# Reshaping a nanobody against a bacterial HMA domain

The target is a bacterial HMA domain-containing protein, possibly just one domain of it: MAQVKKVTLNIQGMHCNSCASGIQMVLQSTDGVLNASANYDAKKGEVEFDEERTNIDAILKAIEQLGYKAMPQ

The starting binder is a nanobody (VHH): EVQLLESGGGEVQPGGSLRLSCAASGFTVSTNVMSWYRQAPGKQREWVSTISKTGRTKYAESVKGRFTISRDNAKNTLYLQMSSLRAEDTAVYYCATLTKDPDDDSGLLHPYWGQGTLVTVKP

This is the structural model for those sequences.
Amino acid sequence: MAQVKKVTLNIQGMHCNSCASGIQMVLQSTDGVLNASANYDAKKGEVEFDEERTNIDAILKAIEQLGYKAMPQ
Amino acid sequence: EVQLLESGGGEVQPGGSLRLSCAASGFTVSTNVMSWYRQAPGKQREWVSTISKTGRTKYAESVKGRFTISRDNAKNTLYLQMSSLRAEDTAVYYCATLTKDPDDDSGLLHPYWGQGTLVTVKP
Repeated sequence: MAQVKKVTLNIQGMHCNSCASGIQMVLQSTDGVLNASANYDAKKGEVEFDEERTNIDAILKAIEQLGYKAMPQ
Repeated sequence: EVQLLESGGGEVQPGGSLRLSCAASGFTVSTNVMSWYRQAPGKQREWVSTISKTGRTKYAESVKGRFTISRDNAKNTLYLQMSSLRAEDTAVYYCATLTKDPDDDSGLLHPYWGQGTLVTVKP
């Protein structure tokens, strides 16, 4: 059974709401991510993931593909 | 040039079905993540479904069991099969991808969107 973690991320480099959609899209396509969202106004993301299939470092690296930096809250 | 062109929208009665298509050019559908989003009038664009490069599918809770995302690699086309449609499904539906900009040597992924196709579910 999945070992689910929920993590809130502080995200630097977002300049518009389109940026938040890109983060959501990359995370929703990441193996082991069960759910993800991002909020431009708050500069935050939320991710729910299966620790047996992925980890926080892989999630942070996925976000870096868009040129942003993220760190766990 | 990356282009996404949605079609297949229209008016439908509650409980009805539609299939949306998204013809892609400038990149290969099977080697990139593909998503559907929708935007109802006066609301923010919301995520509907994603198909990964390996073919794994995910759905927003509001559409699970009613919508099916798929792709046809030979036609370079993404689909959304919608069934059991409800009034709250009324929206402009957008096809989206993350892929590298051919004019950008940074290697960064960029989001791309189609122009959208309108789906109206009559009350």

The site centres on a target helix bearing Ser21, Met25, Val26, Gln28 and Ser29, with a second patch at Gln65, Leu66 and Gly67, where another helix ends. Residues are numbered sequentially along each chain, without an antibody scheme. All structures and binding outcomes here are computed, not measured.

## CDR2 and the CDR3 contact at target Leu66

The first design combines p.Thr50Val in CDR2 with p.Leu108Tyr in CDR3. Thr50 rests on target Ser29, and Leu108 on target Leu66 and Gly67. Predicted binding improves. Both new side chains keep those partners, and binder Lys58 gains a hydrogen bond to the backbone of target Thr30. Valine exchanges a hydroxyl for a methyl, which may suit close packing, but neither replacement can be credited alone. Both carry forward in the running best, on which each new design is built.

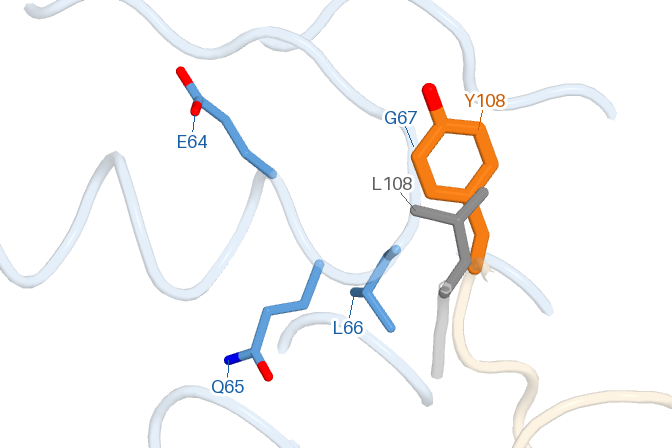
The p.Leu108Tyr replacement, with the old side chain gray, the new one orange, and target Glu64 to Gly67 blue. These views use one predicted model apiece and draw its polar contacts as dashes; some don't hold up in repeat predictions, and the text doesn't count them.

Next, p.Val33Leu in CDR1 accompanies the reversions p.Val50Thr and p.Tyr108Leu. Both valines touch target Ser29, while Tyr108 covers target Leu66 and Gly67. This variant is predicted to bind worse. Leu33 additionally reaches target Met25, but any benefit apparently fails to offset undoing the earlier pair.

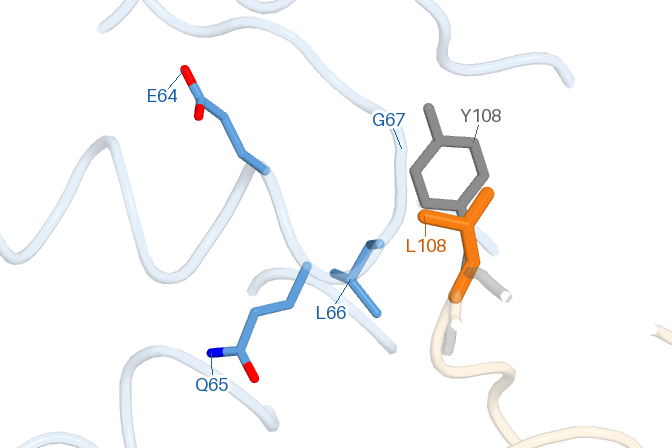
The p.Tyr108Leu replacement beside target Gln65, Leu66 and Gly67.

## Around target Met25 and its flanks

The pair p.Arg56His and p.Leu98His alters two regions. Arg56 forms a salt bridge with target Asp31, close to the like charge of target Arg53, and Leu98 lies against target Met25 and Val26. The pair probably impairs binding severely, as modelled. No reliable bound arrangement emerges, so it is only an inference that polar histidine suits this hydrophobic patch poorly.

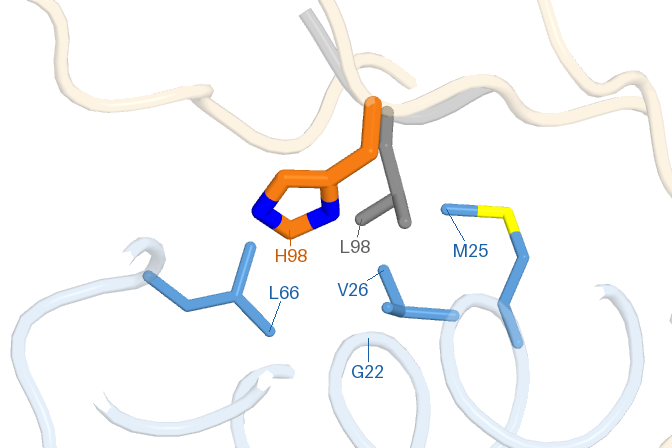
The p.Leu98His replacement among target Gly22, Met25, Val26 and Leu66.

Another design makes p.Val50Thr, p.Ala96Met and p.Tyr108Gln. The old residues meet the target at Ser29, at Met25, and at Leu66 and Gly67, respectively. The predicted affinity trails far behind that of the running best, and the binder cannot be placed with confidence. Methionine may crowd a space that fits alanine, though the two polar replacements could also contribute.

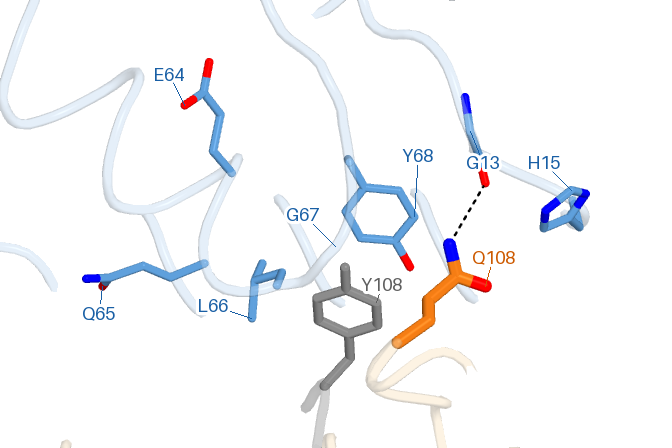
The p.Tyr108Gln replacement with target His15, Leu66, Gly67 and Tyr68.

In p.Thr99Ala with p.Tyr108Leu, the threonine has no lasting target contact, while the tyrosine lies on target Leu66 and Gly67. The binder may well bind just as before, by prediction. Leu108 retains only Gly67, but binder Tyr37 gains a hydrogen bond to target Gln24, and binder Val50 and Lys58 settle against target Gln28. An aromatic ring at 108 thus seems dispensable.

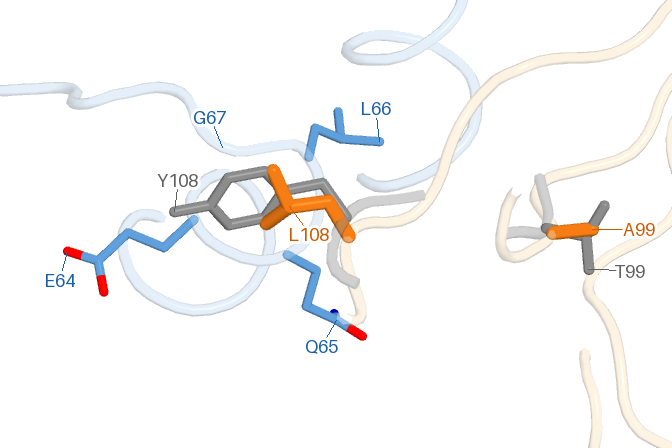
The p.Tyr108Leu and p.Thr99Ala replacements with target Glu64 to Gly67.

The next pair is p.Ser52Asp and p.Leu98Ile. Ser52 has no steady partner, and Leu98 touches target Met25 and Val26. Computed binding deteriorates. Ile98 keeps both partners and Asp52 finds none, so the contacts do not explain the loss. Isoleucine's different branching or the added charge could be responsible.

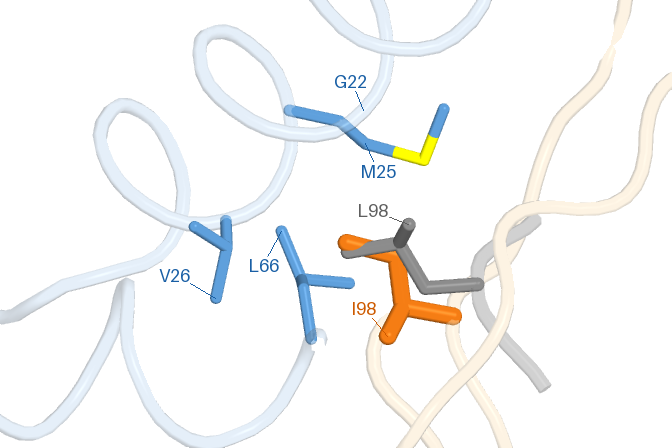
The p.Leu98Ile replacement near target Met25 and Val26.

The replacements p.Leu109Lys and p.Pro111Asp both fall in CDR3. Leu109 leans on target Gln65, their backbones joined by a hydrogen bond, and Pro111 sits over target Gly22 and Met25. The variant is predicted to bind far worse, with no trustworthy model of the complex. Burying a charge without a partner is costly, which may count against aspartate on this nonpolar surface.

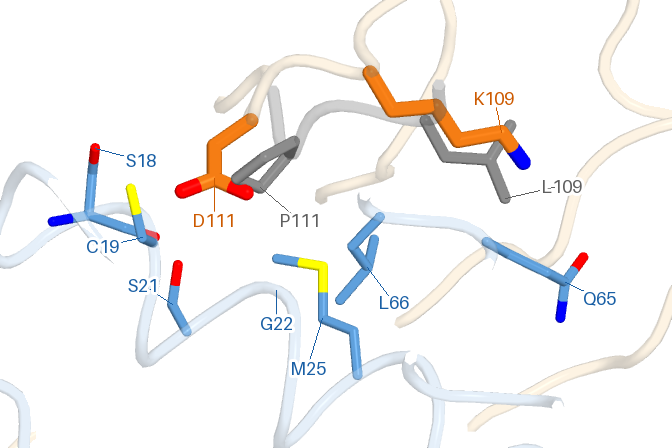
The p.Pro111Asp and p.Leu109Lys replacements, laid onto the earlier design's pose, with target Gly22, Met25 and Gln65.

Now p.Leu98Val joins p.Tyr108Phe, changing the leucine on target Met25 and Val26 and the tyrosine on target Leu66 and Gly67. The combination is expected to impair binding. All of those contacts persist, leaving the cause unclear. The shorter valine may fill its space less well, or the tyrosine hydroxyl may be missed.

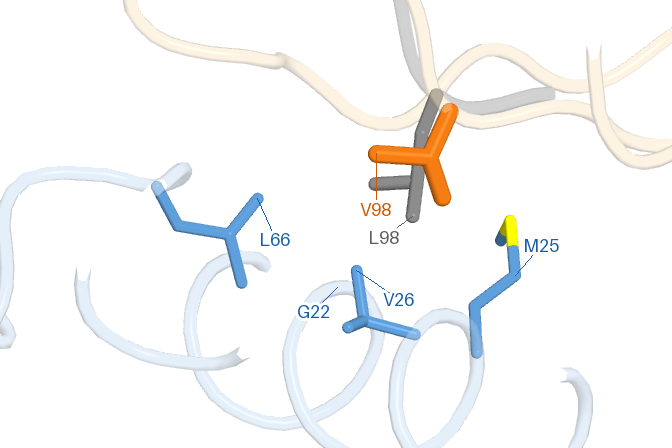
The p.Leu98Val replacement facing target Met25 and Val26.

A further design carries p.Arg56Leu, p.Leu98Ile and p.Pro111Glu. Arg56 pairs with target Asp31, while Leu98 and Pro111 share target Met25. Its computed affinity falls far below that of the running best, and no dependable contacts can be read. Another acid at 111 is a plausible cause, alongside the removed salt bridge and the altered shape at 98.

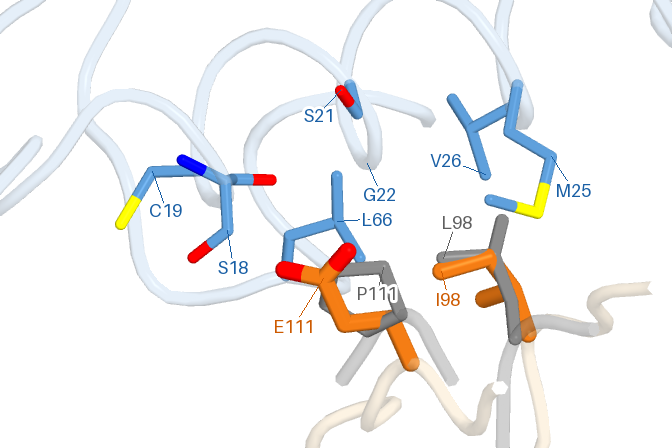
The p.Leu98Ile and p.Pro111Glu replacements with target Ser18, Gly22, Met25 and Val26.

## The CDR2 edge and the CDR3 backbone contact

The replacements p.Lys58Val, p.Leu98Ser and p.Tyr108Ser come together. Lys58 hydrogen-bonds to the backbone of target Gln28, Thr30 and Val33, Leu98 meets target Met25 and Val26, and Tyr108 meets target Leu66 and Gly67. As modelled, the binder may well bind far less avidly. Its placement is uncertain, but valine's side chain cannot donate hydrogen bonds and serine offers little packing surface, so several anchors probably weaken at once.

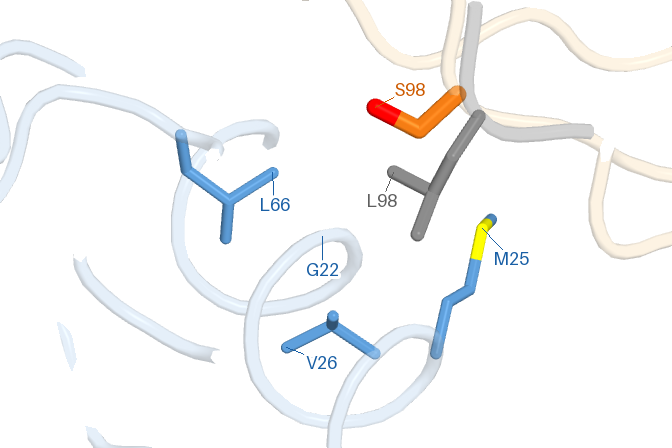
The p.Leu98Ser replacement, laid onto the earlier design's pose, near target Met25 and Val26.

On its own, p.Ser52Gly removes a CDR2 side chain that makes no consistent target contact. Predicted binding remains comparable. Glycine makes none either, suggesting that the serine hydroxyl contributes little. The running best keeps Ser52.

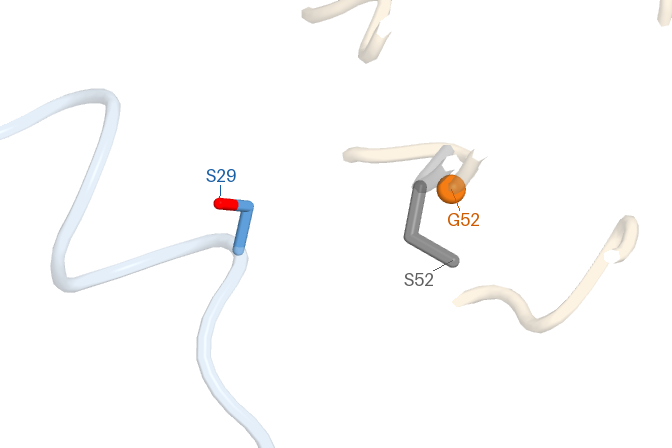
The p.Ser52Gly replacement with target Ser29.

Next, p.Leu98Ser is paired with p.Leu109His. The first leucine contacts target Met25 and Val26, and the second target Gln65. The variant is predicted to bind worse. Ser98 touches target Gly22 and Met25 but loses Val26. His109 shifts its backbone pairing to target Leu66 and also bonds to target Tyr68, while binder Tyr108 trades Leu66 for target His15 and Tyr68. This rearrangement apparently cannot make up for the leucines' hydrophobic packing.

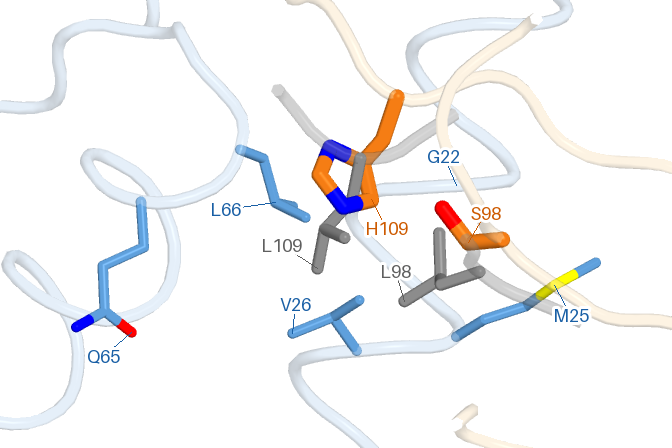
The p.Leu98Ser and p.Leu109His replacements with target Met25, Val26, Gln65 and Leu66.

The pair p.Thr97Glu and p.Tyr108Asp changes a threonine that grazes target Met25 and the tyrosine on target Leu66 and Gly67. The modelled affinity trails that of the running best. Both acids only brush those partners. Binder Leu109 lets go of target Gln65, and binder Lys58 of target Thr30, although binder Tyr37 gains hydrogen bonds to target Ser21 and Gln24. A short, charged residue at 108 may leave this part of CDR3 poorly seated.

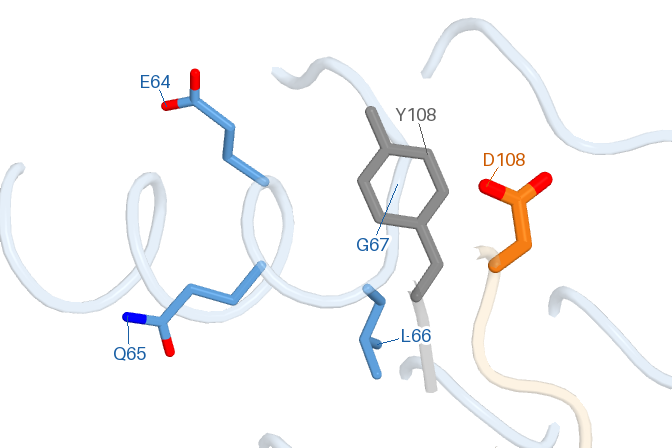
The p.Tyr108Asp replacement beside target Gln65, Leu66 and Gly67.

Another design combines p.Val33Leu, p.Thr99Gly and p.Tyr108Leu. Val33 touches target Ser29, Thr99 has no stable partner, and Tyr108 covers target Leu66 and Gly67. The prediction is that these probably impair binding. Leu33 again reaches target Met25, but Leu108 loses Leu66, binder Leu109 loses target Gln65, and binder Pro111 loses target Gly22. Since Leu108 is tolerated alongside Ala99, suspicion falls on extra bulk at 33 or a loop loosened by glycine.

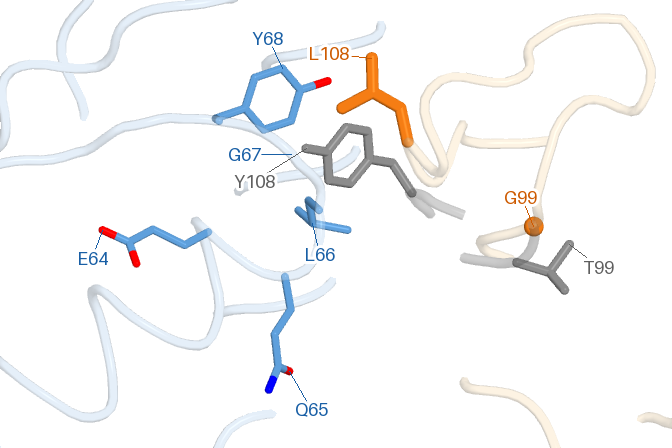
The p.Tyr108Leu and p.Thr99Gly replacements with target Glu64 to Tyr68.

## Along the target helix from Ser18 to Ser29

The single replacement p.Pro111Trp changes the proline over target Gly22 and Met25. The binder is expected to bind much less avidly, and no convincing complex results. Glycine leaves a shallow hollow on a helix surface, and the large, rigid indole may not fit there.

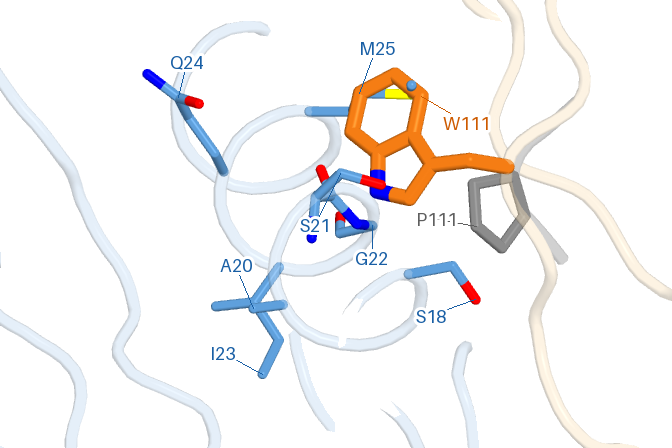
The p.Pro111Trp replacement, laid onto the earlier design's pose, with target Ser18, Ser21, Gly22 and Met25.

The next design makes p.Arg56Tyr, p.Lys100Arg and p.Ser106Asp. Of the old residues, only Arg56 steadily engages the target, bridging to its Asp31 near its Arg53. Predicted binding improves. Tyr56 rests on target Ser29, binder Ser35 meets target Met25, and binder Tyr37 hydrogen-bonds to target Gln24 and the Ser21 backbone. Meanwhile, binder Lys58 and Pro111 lose target Thr30 and Gly22, respectively. New packing and relief of charge repulsion may outweigh the lost salt bridge, though the CDR3 replacements could act indirectly. All three enter the running best.

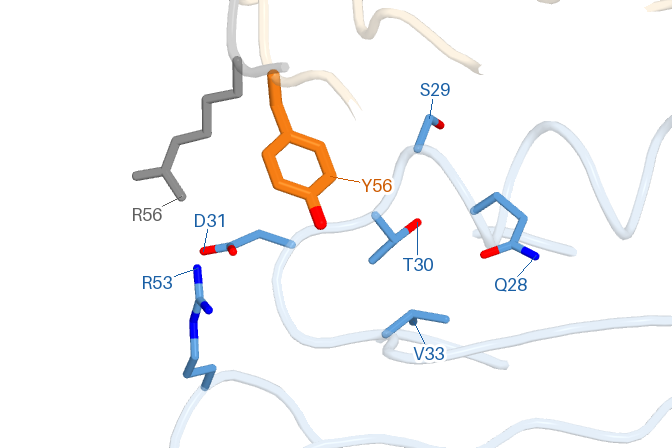
The p.Arg56Tyr replacement near target Ser29, Asp31 and Arg53.

On this background come p.Val50Thr and p.Pro111Met. Val50 now touches target Gln28 and Ser29, and Pro111 target Ser18. The variant is predicted to bind far worse. Thr50 keeps the same partners and Met111 spreads over target Ser21, Gly22 and Met25, but binder Tyr56, Leu98 and Trp113 lose target Ser29, Gly22 and Met25, respectively. The long methionine may disturb its neighbours, or a hydroxyl at 50 may be costly; the contacts alone hardly explain so large a drop.

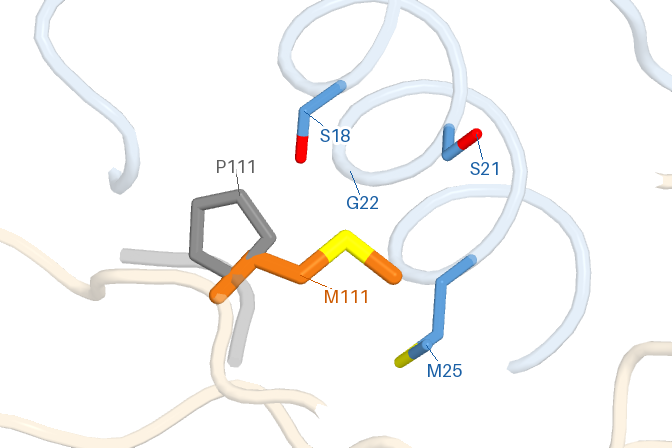
The p.Pro111Met replacement with target Ser18, Ser21, Gly22 and Met25.

With Val50 retained, p.Pro111Ile replaces the same proline on target Ser18. It probably improves binding, according to the prediction. Ile111 keeps Ser18 and extends over target Ser21, Gly22 and Met25, while binder Leu98 gives up Gly22 and binder Trp113 gives up Met25. As the only change, it earns the credit and is kept. A compact, branched hydrophobic side chain seems to match this shallow surface.

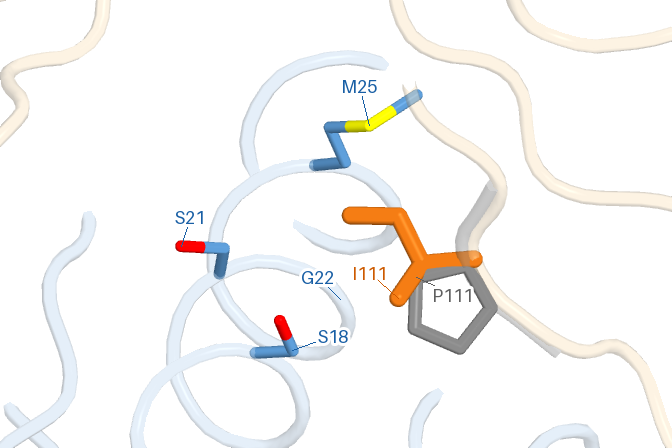
The p.Pro111Ile replacement with target Ser18, Ser21, Gly22 and Met25.

## The whole interface

The best design overall carries p.Thr50Val, p.Arg56Tyr, p.Lys100Arg, p.Ser106Asp, p.Leu108Tyr and p.Pro111Ile. It is predicted to bind far better than the starting nanobody, through a confidently modelled interface.

Its sequence is: EVQLLESGGGEVQPGGSLRLSCAASGFTVSTNVMSWYRQAPGKQREWVSVISKTGYTKYAESVKGRFTISRDNAKNTLYLQMSSLRAEDTAVYYCATLTRDPDDDDGYLHIYWGQGTLVTVKP

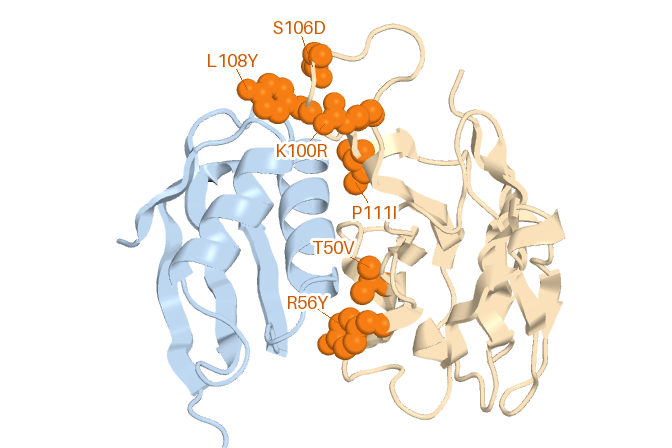
The whole final complex, with the target pale blue, the binder pale orange, and side chains that differ from the start as orange spheres.

The predictions favor a binder that covers the helix around target Met25 with closely fitting hydrophobic side chains: alanine at 96, leucine at 98 and isoleucine at 111. Every design replacing Leu98 fares worse, although each carries other changes too. Around target Ser29, they favor valines at binder positions 33 and 50 and tyrosine at 56. At target Gln65 to Gly67, they favor tyrosine or possibly leucine at 108, beside Leu109 and its backbone hydrogen bond. Polar anchors complete the site: binder Lys58 bonds to target Gln28 and the Val33 backbone, while framework Tyr37 bonds to target Ser21 and Gln24, and Trp113 to target Ser18.

The clearest thing to avoid is tryptophan at 111. Less certainly, because they appear only in combinations, the predictions also disfavor acids or methionine at 111, histidine or serine at 98, smaller polar residues at 108, extra bulk at 33 or 96, threonine at 50, and the loss of Lys58 or Leu109.